# Redesigning a nanobody against a toxin-antitoxin repressor

Target, the cytotoxic translational repressor of a toxin-antitoxin stability system from Methanomicrobiales: MPYTVIWTEKALKNLKKLPRETAARIVAAVERTRANPLDHLHPLRGSPYFKLRVGNYRVILDLRKKAMIVYVIKVGKRENVYDRI

Starting nanobody (VHH): QVQLVESGGGLVQAGDSLRLSCAASGRGSSFLNVAWFRQAPGKEREFVAAINLITDSTYYADSVRGRFTISKDNAKNTVNLRMNSLKSEDTAIYYCAASRRSPGSYYNKEAFYSYWGQGTQVTVSS

This is the structural model for those sequences.
């Protein structure tokens, strides 16, 4: 059973600042993780969050295994995305 | 909280066109998907059209494909439904609905949408 993917308002606002093609690629990449998130997502050291790499961008995710939900928390370039996590 | 408000409904003749608009306001009004549903008297509410606000992908019920066009207006922060070649069977209350969930194949299911407008009446006379 695939996970439900829920985008936070912050993550959606992050995507709206990106070129459409880039935002669409990030959405597609997150969608591909639904069946087996642990196969694709890497834990962040010192954090309950996970990351997914999409080119120069990183997606920060909160994986709720019991509920079968993946929350997309924020999206940003690798240089900046880890600020205030 | 988030409010969705439909506008643009009215009484028209068969063959006419109408444009419906859905405006989102309030805190938390960013969504991934917006859809239009409609409910005719005595019938279950049915899917009409949906748009993904990030990818611009669009989806249509078979009964409206080629006649209706869903689009977004980023400047006004609205989602619009242009309805051409209207038929009497298009008579219904039209509802705007929104979601932050990735749809998979569920873009046409009511349960997928967490936010709903009050609806706007479209009446098509023959």
């Amino acid at each position: 059973m695939p996970y439900t993917v829920i985008w936070t308002e912050k993550a959606l606002k992050n995507l709206k600042k990106l070129p459409r093609e880039t935002a669409a690629r990030i959405v597609a990449a997150v969608e591909r993780t639904r069946a087996n998130p642990l196969d694709h997502l890497h834990p962040l050291r010192g954090s309950p969050y996970f990351k997914l790499r999409v080119g120069n961008y990183r997606v920060i995710l909160d994986l709720r295994k019991k509920a079968m939900i993946v929350y997309v928390i924020k999206v940003g370039k690798r240089e900046n995305v880890y600020d205030r996590i | 909280q988030v409010q969705l408000v439909e506008s643009g409904g009215g009484l028209v003749q068969a063959g006419d066109s109408l444009r419906l608009s859905c405006a989102a306001s309030g805190r938390g009004s960013s969504f991934l998907n917006v859809a239009w549903f409609r409910q005719a008297p005595g019938k279950e509410r049915e899917f009409v059209a949906a748009i993904n606000l990030i990818t611009d992908s669009t989806y249509y019920a078979d009964s409206v494909r080629g006649r209706f066009t869903i689009s977004k207006d980023n400047a006004k922060n609205t989602v619009n439904l242009r309805m051409n070649s209207l038929k009497s069977e298009d008579t219904a209350i039209y509802y705007c609905a929104a979601s932050r969930r990735s749809p998979g194949s569920y873009y046409n299911k009511e349960a997928f949408y967490s936010y709903w407008g009050q609806g706007t009446q479209v009446t098509v006379s023959s």

The site spans a target strand, Thr4 to Trp7, and neighboring helices. The nanobody's CDR3 loop pairs with the strand, CDR1 lies against target Trp7, Glu9 and Leu12, and CDR2 meets target Leu15, Arg20, Ala23, Ala24 and Val27. Numbering is sequential along each chain and follows no antibody scheme.

All structures and binding outcomes here are predicted, and none is measured. Each design changes the nanobody and is compared with the parent sequence, meaning the best design up to that point.

## Design 1: position 104

Leucine in place of Gly104, in CDR3, seems to enhance predicted affinity. Glycine only grazes target Glu31 and Arg34, and leucine only grazes Glu31. The clearer differences are nearby: binder Pro103 now packs against both target residues, while binder Ser102 loses a backbone hydrogen bond to target Arg34. Replacing a flexible glycine may help the loop settle. The change is carried forward.

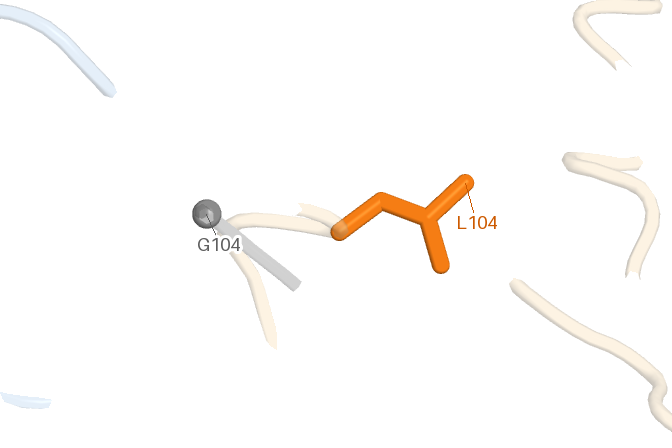
Leucine in place of Gly104, with the old binder laid onto the new pose, the old residue gray and the new orange; target residues, blue in the close-ups, are too distant to be drawn here. Each close-up shows one of several predicted models, with close polar atoms joined by dashes; the text goes by what most predictions agree on, which may be fewer bonds.

## Design 2: position 103

The mutant with phenylalanine in place of Pro103 is predicted to bind far less avidly than the parent sequence. Proline rests against target Glu31 and Arg34, whereas phenylalanine scarcely reaches them, and binder Ser102 also stops packing on Glu31. A bulky aromatic ring probably fits poorly beside this charged patch of helix. Proline stays.

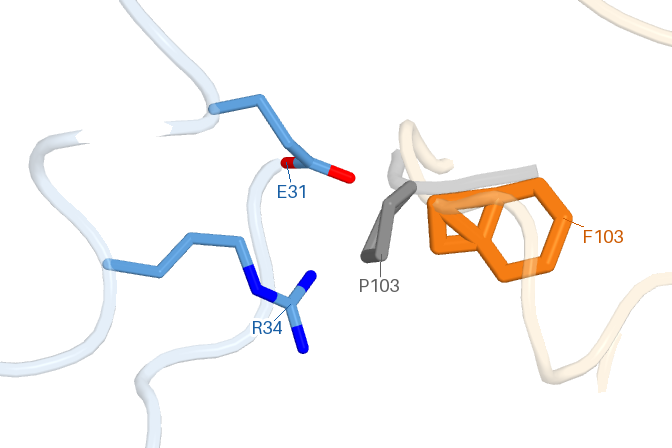
Phenylalanine in place of Pro103, with target Glu31 and Arg34.

## Design 3: position 100

With alanine in place of Arg100, in CDR3, the binder is expected to rank far below the parent sequence. The backbone hydrogen bond to target Trp7 survives, but packing against target Trp7 and Leu12 disappears. Although charged at its tip, arginine has a long hydrocarbon stem that can cover nonpolar surface, which a methyl group presumably cannot reach. Arginine stays.

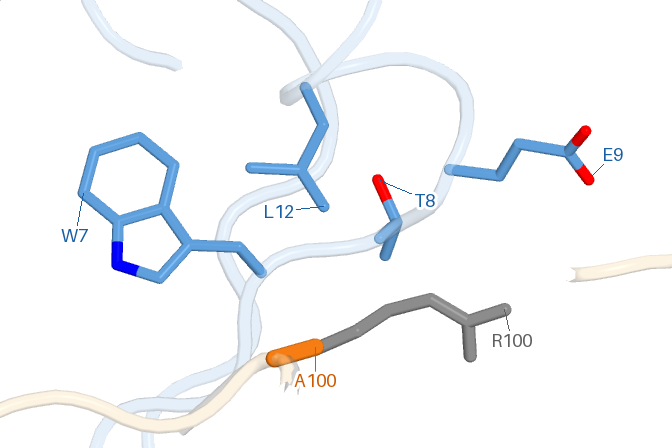
Alanine in place of Arg100, with target Trp7, Thr8, Glu9 and Leu12.

## Design 4: positions 30, 100 and 102

With aspartate in place of Ser30 and lysine in place of both Arg100 and Ser102, the modelled complex forms far less readily. No reliable pose emerges, so the new contacts are unknown. In the parent sequence, Ser30 packs on target Glu9 and Leu12, Arg100 covers target Trp7 and Leu12, and Ser102 hydrogen-bonds to target Val5, Trp7 and Glu31. Aspartate could repel Glu9, and lysine could crowd the serine's space, but the effects cannot be separated. None is kept.

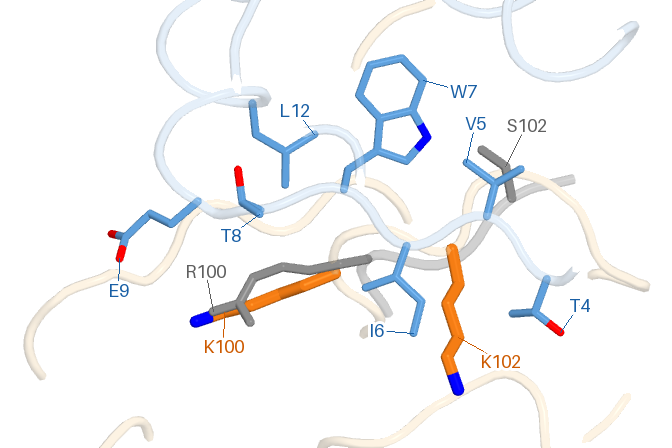
Lysine in place of Ser102 and Arg100, laid onto the earlier design's pose, with target Thr4 through Glu9 and Leu12.

## Design 5: position 100

Tyrosine in place of Arg100 is predicted to be highly unfavorable for binding. It retains the backbone bond to target Trp7 and packs on target Leu12, but its side chain no longer lies against Trp7. Binder Ser30 loses Leu12 as well. Size alone appears insufficient: a rigid ring may be unable to follow the surface as arginine does. The change is dropped.

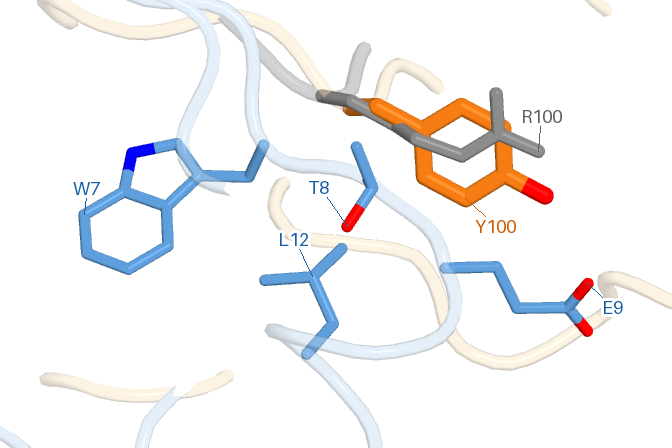
Tyrosine in place of Arg100, with target Trp7, Thr8, Glu9 and Leu12.

## Design 6: positions 29, 31 and 32

This design has phenylalanine in place of Ser29, tyrosine in place of Phe31 and isoleucine in place of Leu32, all in CDR1. The computed verdict is a large loss. Isoleucine preserves packing on target Trp7 and Leu12, and tyrosine, like its predecessor, only skims Leu12. Position 29, formerly brushing target Glu9, gains a backbone bond to target Lys16, and binder Ile54 gains Leu12. However, binder Gly28 loses its bond to Glu9 and Ser30 leaves Leu12. The loop may sit less well, though no single change can be blamed. The parent sequence stands.

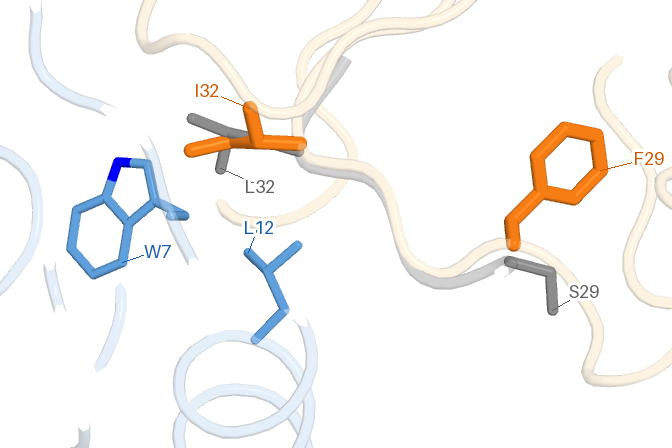
Isoleucine in place of Leu32 and phenylalanine in place of Ser29, with target Trp7 and Leu12.

## Design 7: position 30

Isoleucine in place of Ser30 seems to raise computed affinity. Serine packs on target Glu9 and Leu12; isoleucine keeps both and extends to target Lys13. Its larger, nonpolar side chain plausibly suits a helix face built from leucine and the hydrocarbon portions of charged residues. The change joins Leu104 in the parent sequence.

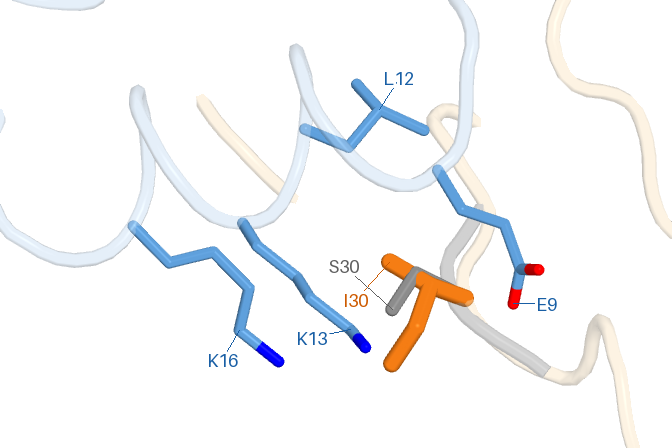
Isoleucine in place of Ser30, with target Glu9, Leu12, Lys13 and Lys16.

## Design 8: positions 28, 55 and 102

The mutant with lysine in place of Gly28, glutamine in place of Thr55 and threonine in place of Ser102 should, by prediction, bind much less avidly. Position 28 loses its backbone bond to target Glu9, and threonine keeps serine's hydrogen bonds but loses packing on target Val5. Meanwhile, glutamine in CDR2 retains target Ala24 and adds a backbone bond to target Arg20, and binder Arg100 forms a salt bridge with Glu9. These mixed contacts do not identify the cause. All three changes are discarded.

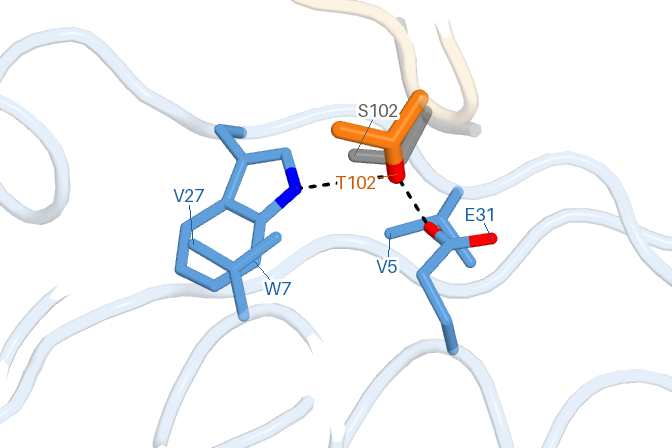
Threonine in place of Ser102, with target Val5, Trp7, Val27 and Glu31.

## Design 9: position 28

With asparagine in place of Gly28, the binder is predicted to rank alongside the parent sequence. The backbone bond to target Glu9 gives way to glancing contact with target Glu9 and Lys13. Elsewhere, binder Ile30 reaches target Lys16 and Arg100 forms a salt bridge with Glu9. These gains may offset the lost bond, which appears dispensable. Glycine is retained.

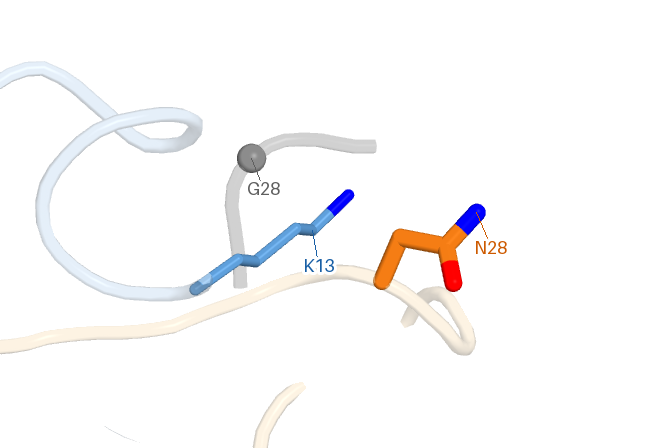
Asparagine in place of Gly28, with the old binder laid onto the new pose and target Lys13 drawn.

## Design 10: position 101

With lysine in place of Arg101, in CDR3, the modelled complex forms about as readily. Arginine only brushes target Thr4, Val5 and Ile6, while lysine packs on Thr4. Both side chains are long and positively charged, and the strand seems to accept either. The parent sequence is unchanged.

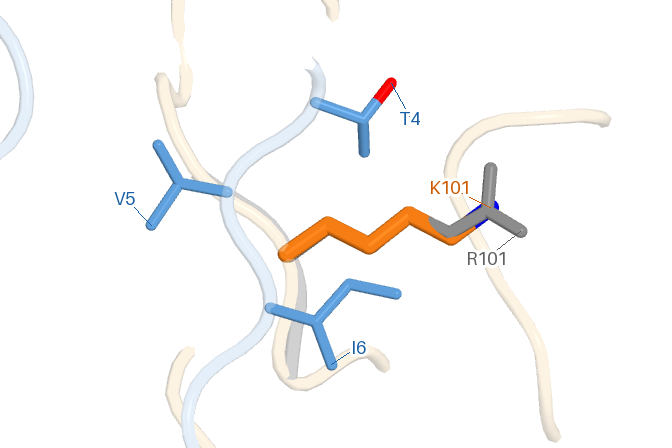
Lysine in place of Arg101, with target Thr4, Val5 and Ile6.

## Design 11: positions 32, 100 and 103

Combining alanine in place of Leu32, phenylalanine in place of Arg100 and serine in place of Pro103 is strongly unfavorable for predicted binding. The model finds no dependable pose. In the parent sequence, Leu32 and Arg100 both cover target Trp7 and Leu12, while Pro103 rests on target Glu31 and Arg34. Disturbing both patches may leave too little to anchor the binder, but individual effects are unknown. Nothing carries forward.

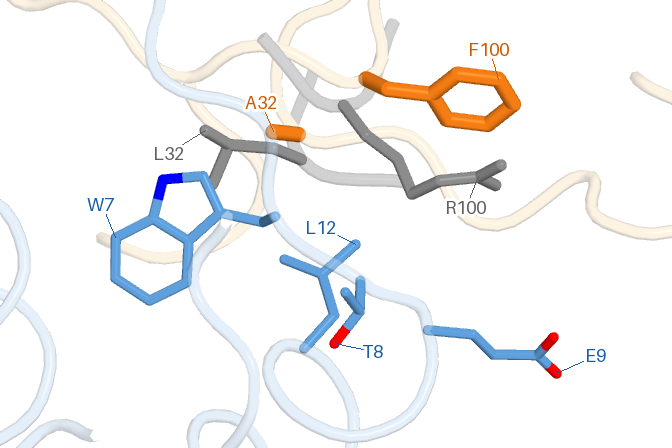
Phenylalanine in place of Arg100 and alanine in place of Leu32, with target Trp7, Thr8, Glu9 and Leu12.

## Design 12: position 104

For isoleucine in place of Leu104, the computed verdict is neutral. Leucine has no persistent target contact in the current parent sequence, and isoleucine only grazes target Glu31. This fits the idea that either aliphatic residue serves mainly to shape the loop. Leucine remains.

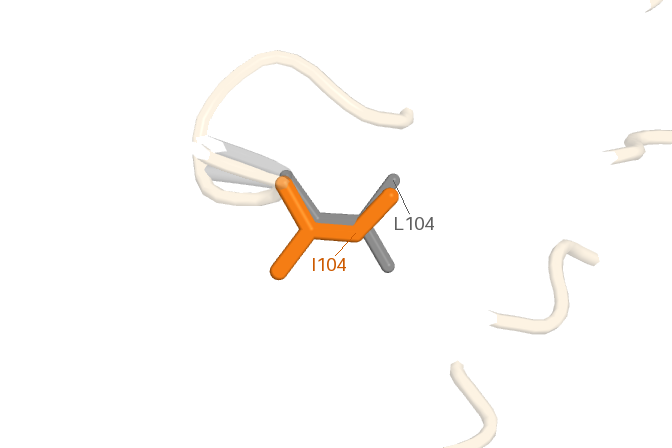
Isoleucine in place of Leu104, with no target residue near enough to be drawn.

## Design 13: position 29

Threonine in place of Ser29 seems to leave predicted affinity intact. In this comparison, both residues make a backbone hydrogen bond to target Glu9, an interaction that an extra methyl group need not disturb. Serine remains.

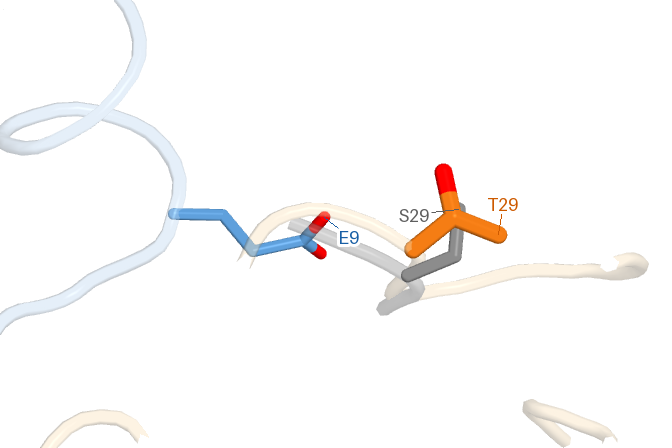
Threonine in place of Ser29, with target Glu9.

## Design 14: positions 99, 101 and 103

The mutant with threonine in place of Ser99, lysine in place of Arg101 and isoleucine in place of Pro103 is expected to bind more avidly than the parent sequence. Position 99 has no lasting target contact before or after. Lysine packs on target Ile6, which arginine only brushes. Isoleucine gives up proline's contacts with target Glu31 and Arg34, but binder Leu104 takes them over, and Ile30 reaches target Lys16.

CDR3 appears to rearrange, so proline itself is not essential. Lysine alone is neutral in design 10, and the gain can be credited only to the combination. All three changes are carried forward.

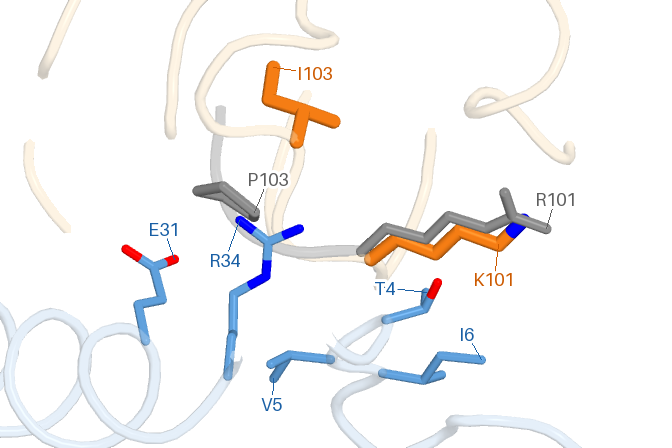
Lysine in place of Arg101 and isoleucine in place of Pro103, with target Thr4, Val5, Ile6, Glu31 and Arg34.

## Design 15: position 100

With glycine in place of Arg100, the binder ranks far below the parent sequence in predicted binding. Arginine here packs on target Trp7, Glu9 and Leu12 and keeps its backbone bond to Trp7; with glycine, no trustworthy pose is found. Removing the side chain probably both uncovers this patch and loosens the loop. Arginine stays.

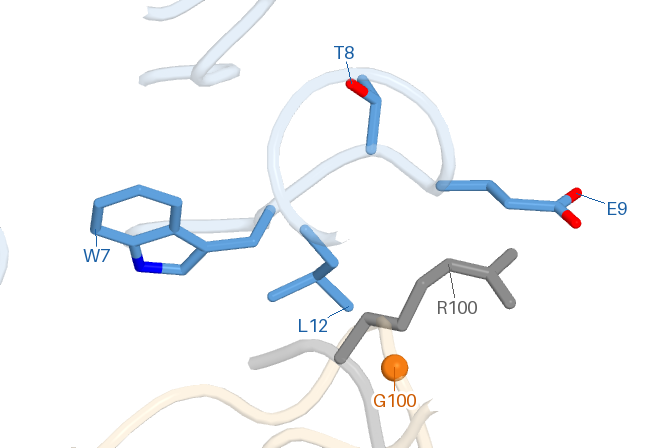
Glycine in place of Arg100, with target Trp7, Thr8, Glu9 and Leu12.

## Design 16: positions 54, 102 and 104

With tyrosine in place of Ile54, isoleucine in place of Ser102 and phenylalanine in place of Leu104, the modelled complex forms less readily. Tyrosine keeps target Leu15 and Val27 but trades Ala23 for Leu12 and Lys16. Isoleucine still pairs with target Val5 but, lacking a hydroxyl, loses the hydrogen bonds to target Trp7 and Glu31. Phenylalanine holds target Arg34 but not Glu31.

Elsewhere, binder Leu32 exchanges target Leu12 for Val27, Thr55 loses target Ala24, and Asn52 gains a hydrogen bond to target Glu31. The missing hydroxyl is a plausible cost, though it is not isolated. The changes are dropped.

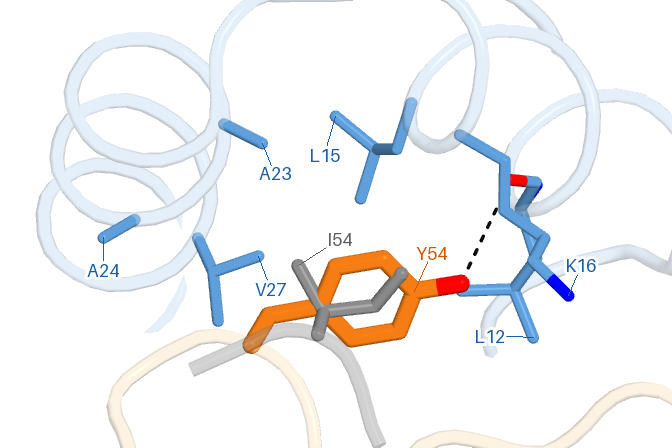
Tyrosine in place of Ile54, with target Leu12, Leu15, Lys16, Ala23, Ala24 and Val27.

## What the target wants from a binder

The best sequence is design 14: QVQLVESGGGLVQAGDSLRLSCAASGRGSIFLNVAWFRQAPGKEREFVAAINLITDSTYYADSVRGRFTISKDNAKNTVNLRMNSLKSEDTAIYYCAATRKSILSYYNKEAFYSYWGQGTQVTVSS

It differs from the start at Ile30, Thr99, Lys101, Ile103 and Leu104. Its predicted binding is far better, and its interface is modelled with confidence.

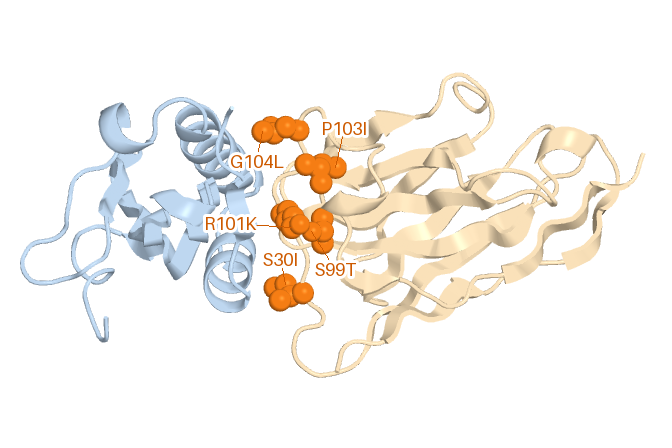
The whole final complex, with the target pale blue, the binder pale orange and side chains that differ from the start as orange spheres.

The predictions favor a CDR3 that pairs with target Val5 and Trp7 through the backbone of binder positions 102 and 100. Arginine is preferred at 100, apparently for its long reach across target Trp7, Glu9 and Leu12. A small hydroxyl side chain suits 102, where serine bonds to target Trp7 and Glu31, although this position is changed only in combinations.

Around this core, the predictions favor aliphatic side chains: isoleucine at 30 against the target helix, and leucine or isoleucine at 104. The best design also keeps Leu32 on target Trp7 and Leu12, Ile54 and Thr55 on the surface around target Val27, and a salt bridge from Asp56 to target Arg20, though none of these is tested alone. Binder positions 28, 29 and 101 tolerate the modest substitutions tried singly.

The changes to avoid, on these predictions, are shortening Arg100 or making it aromatic, and placing phenylalanine at 103.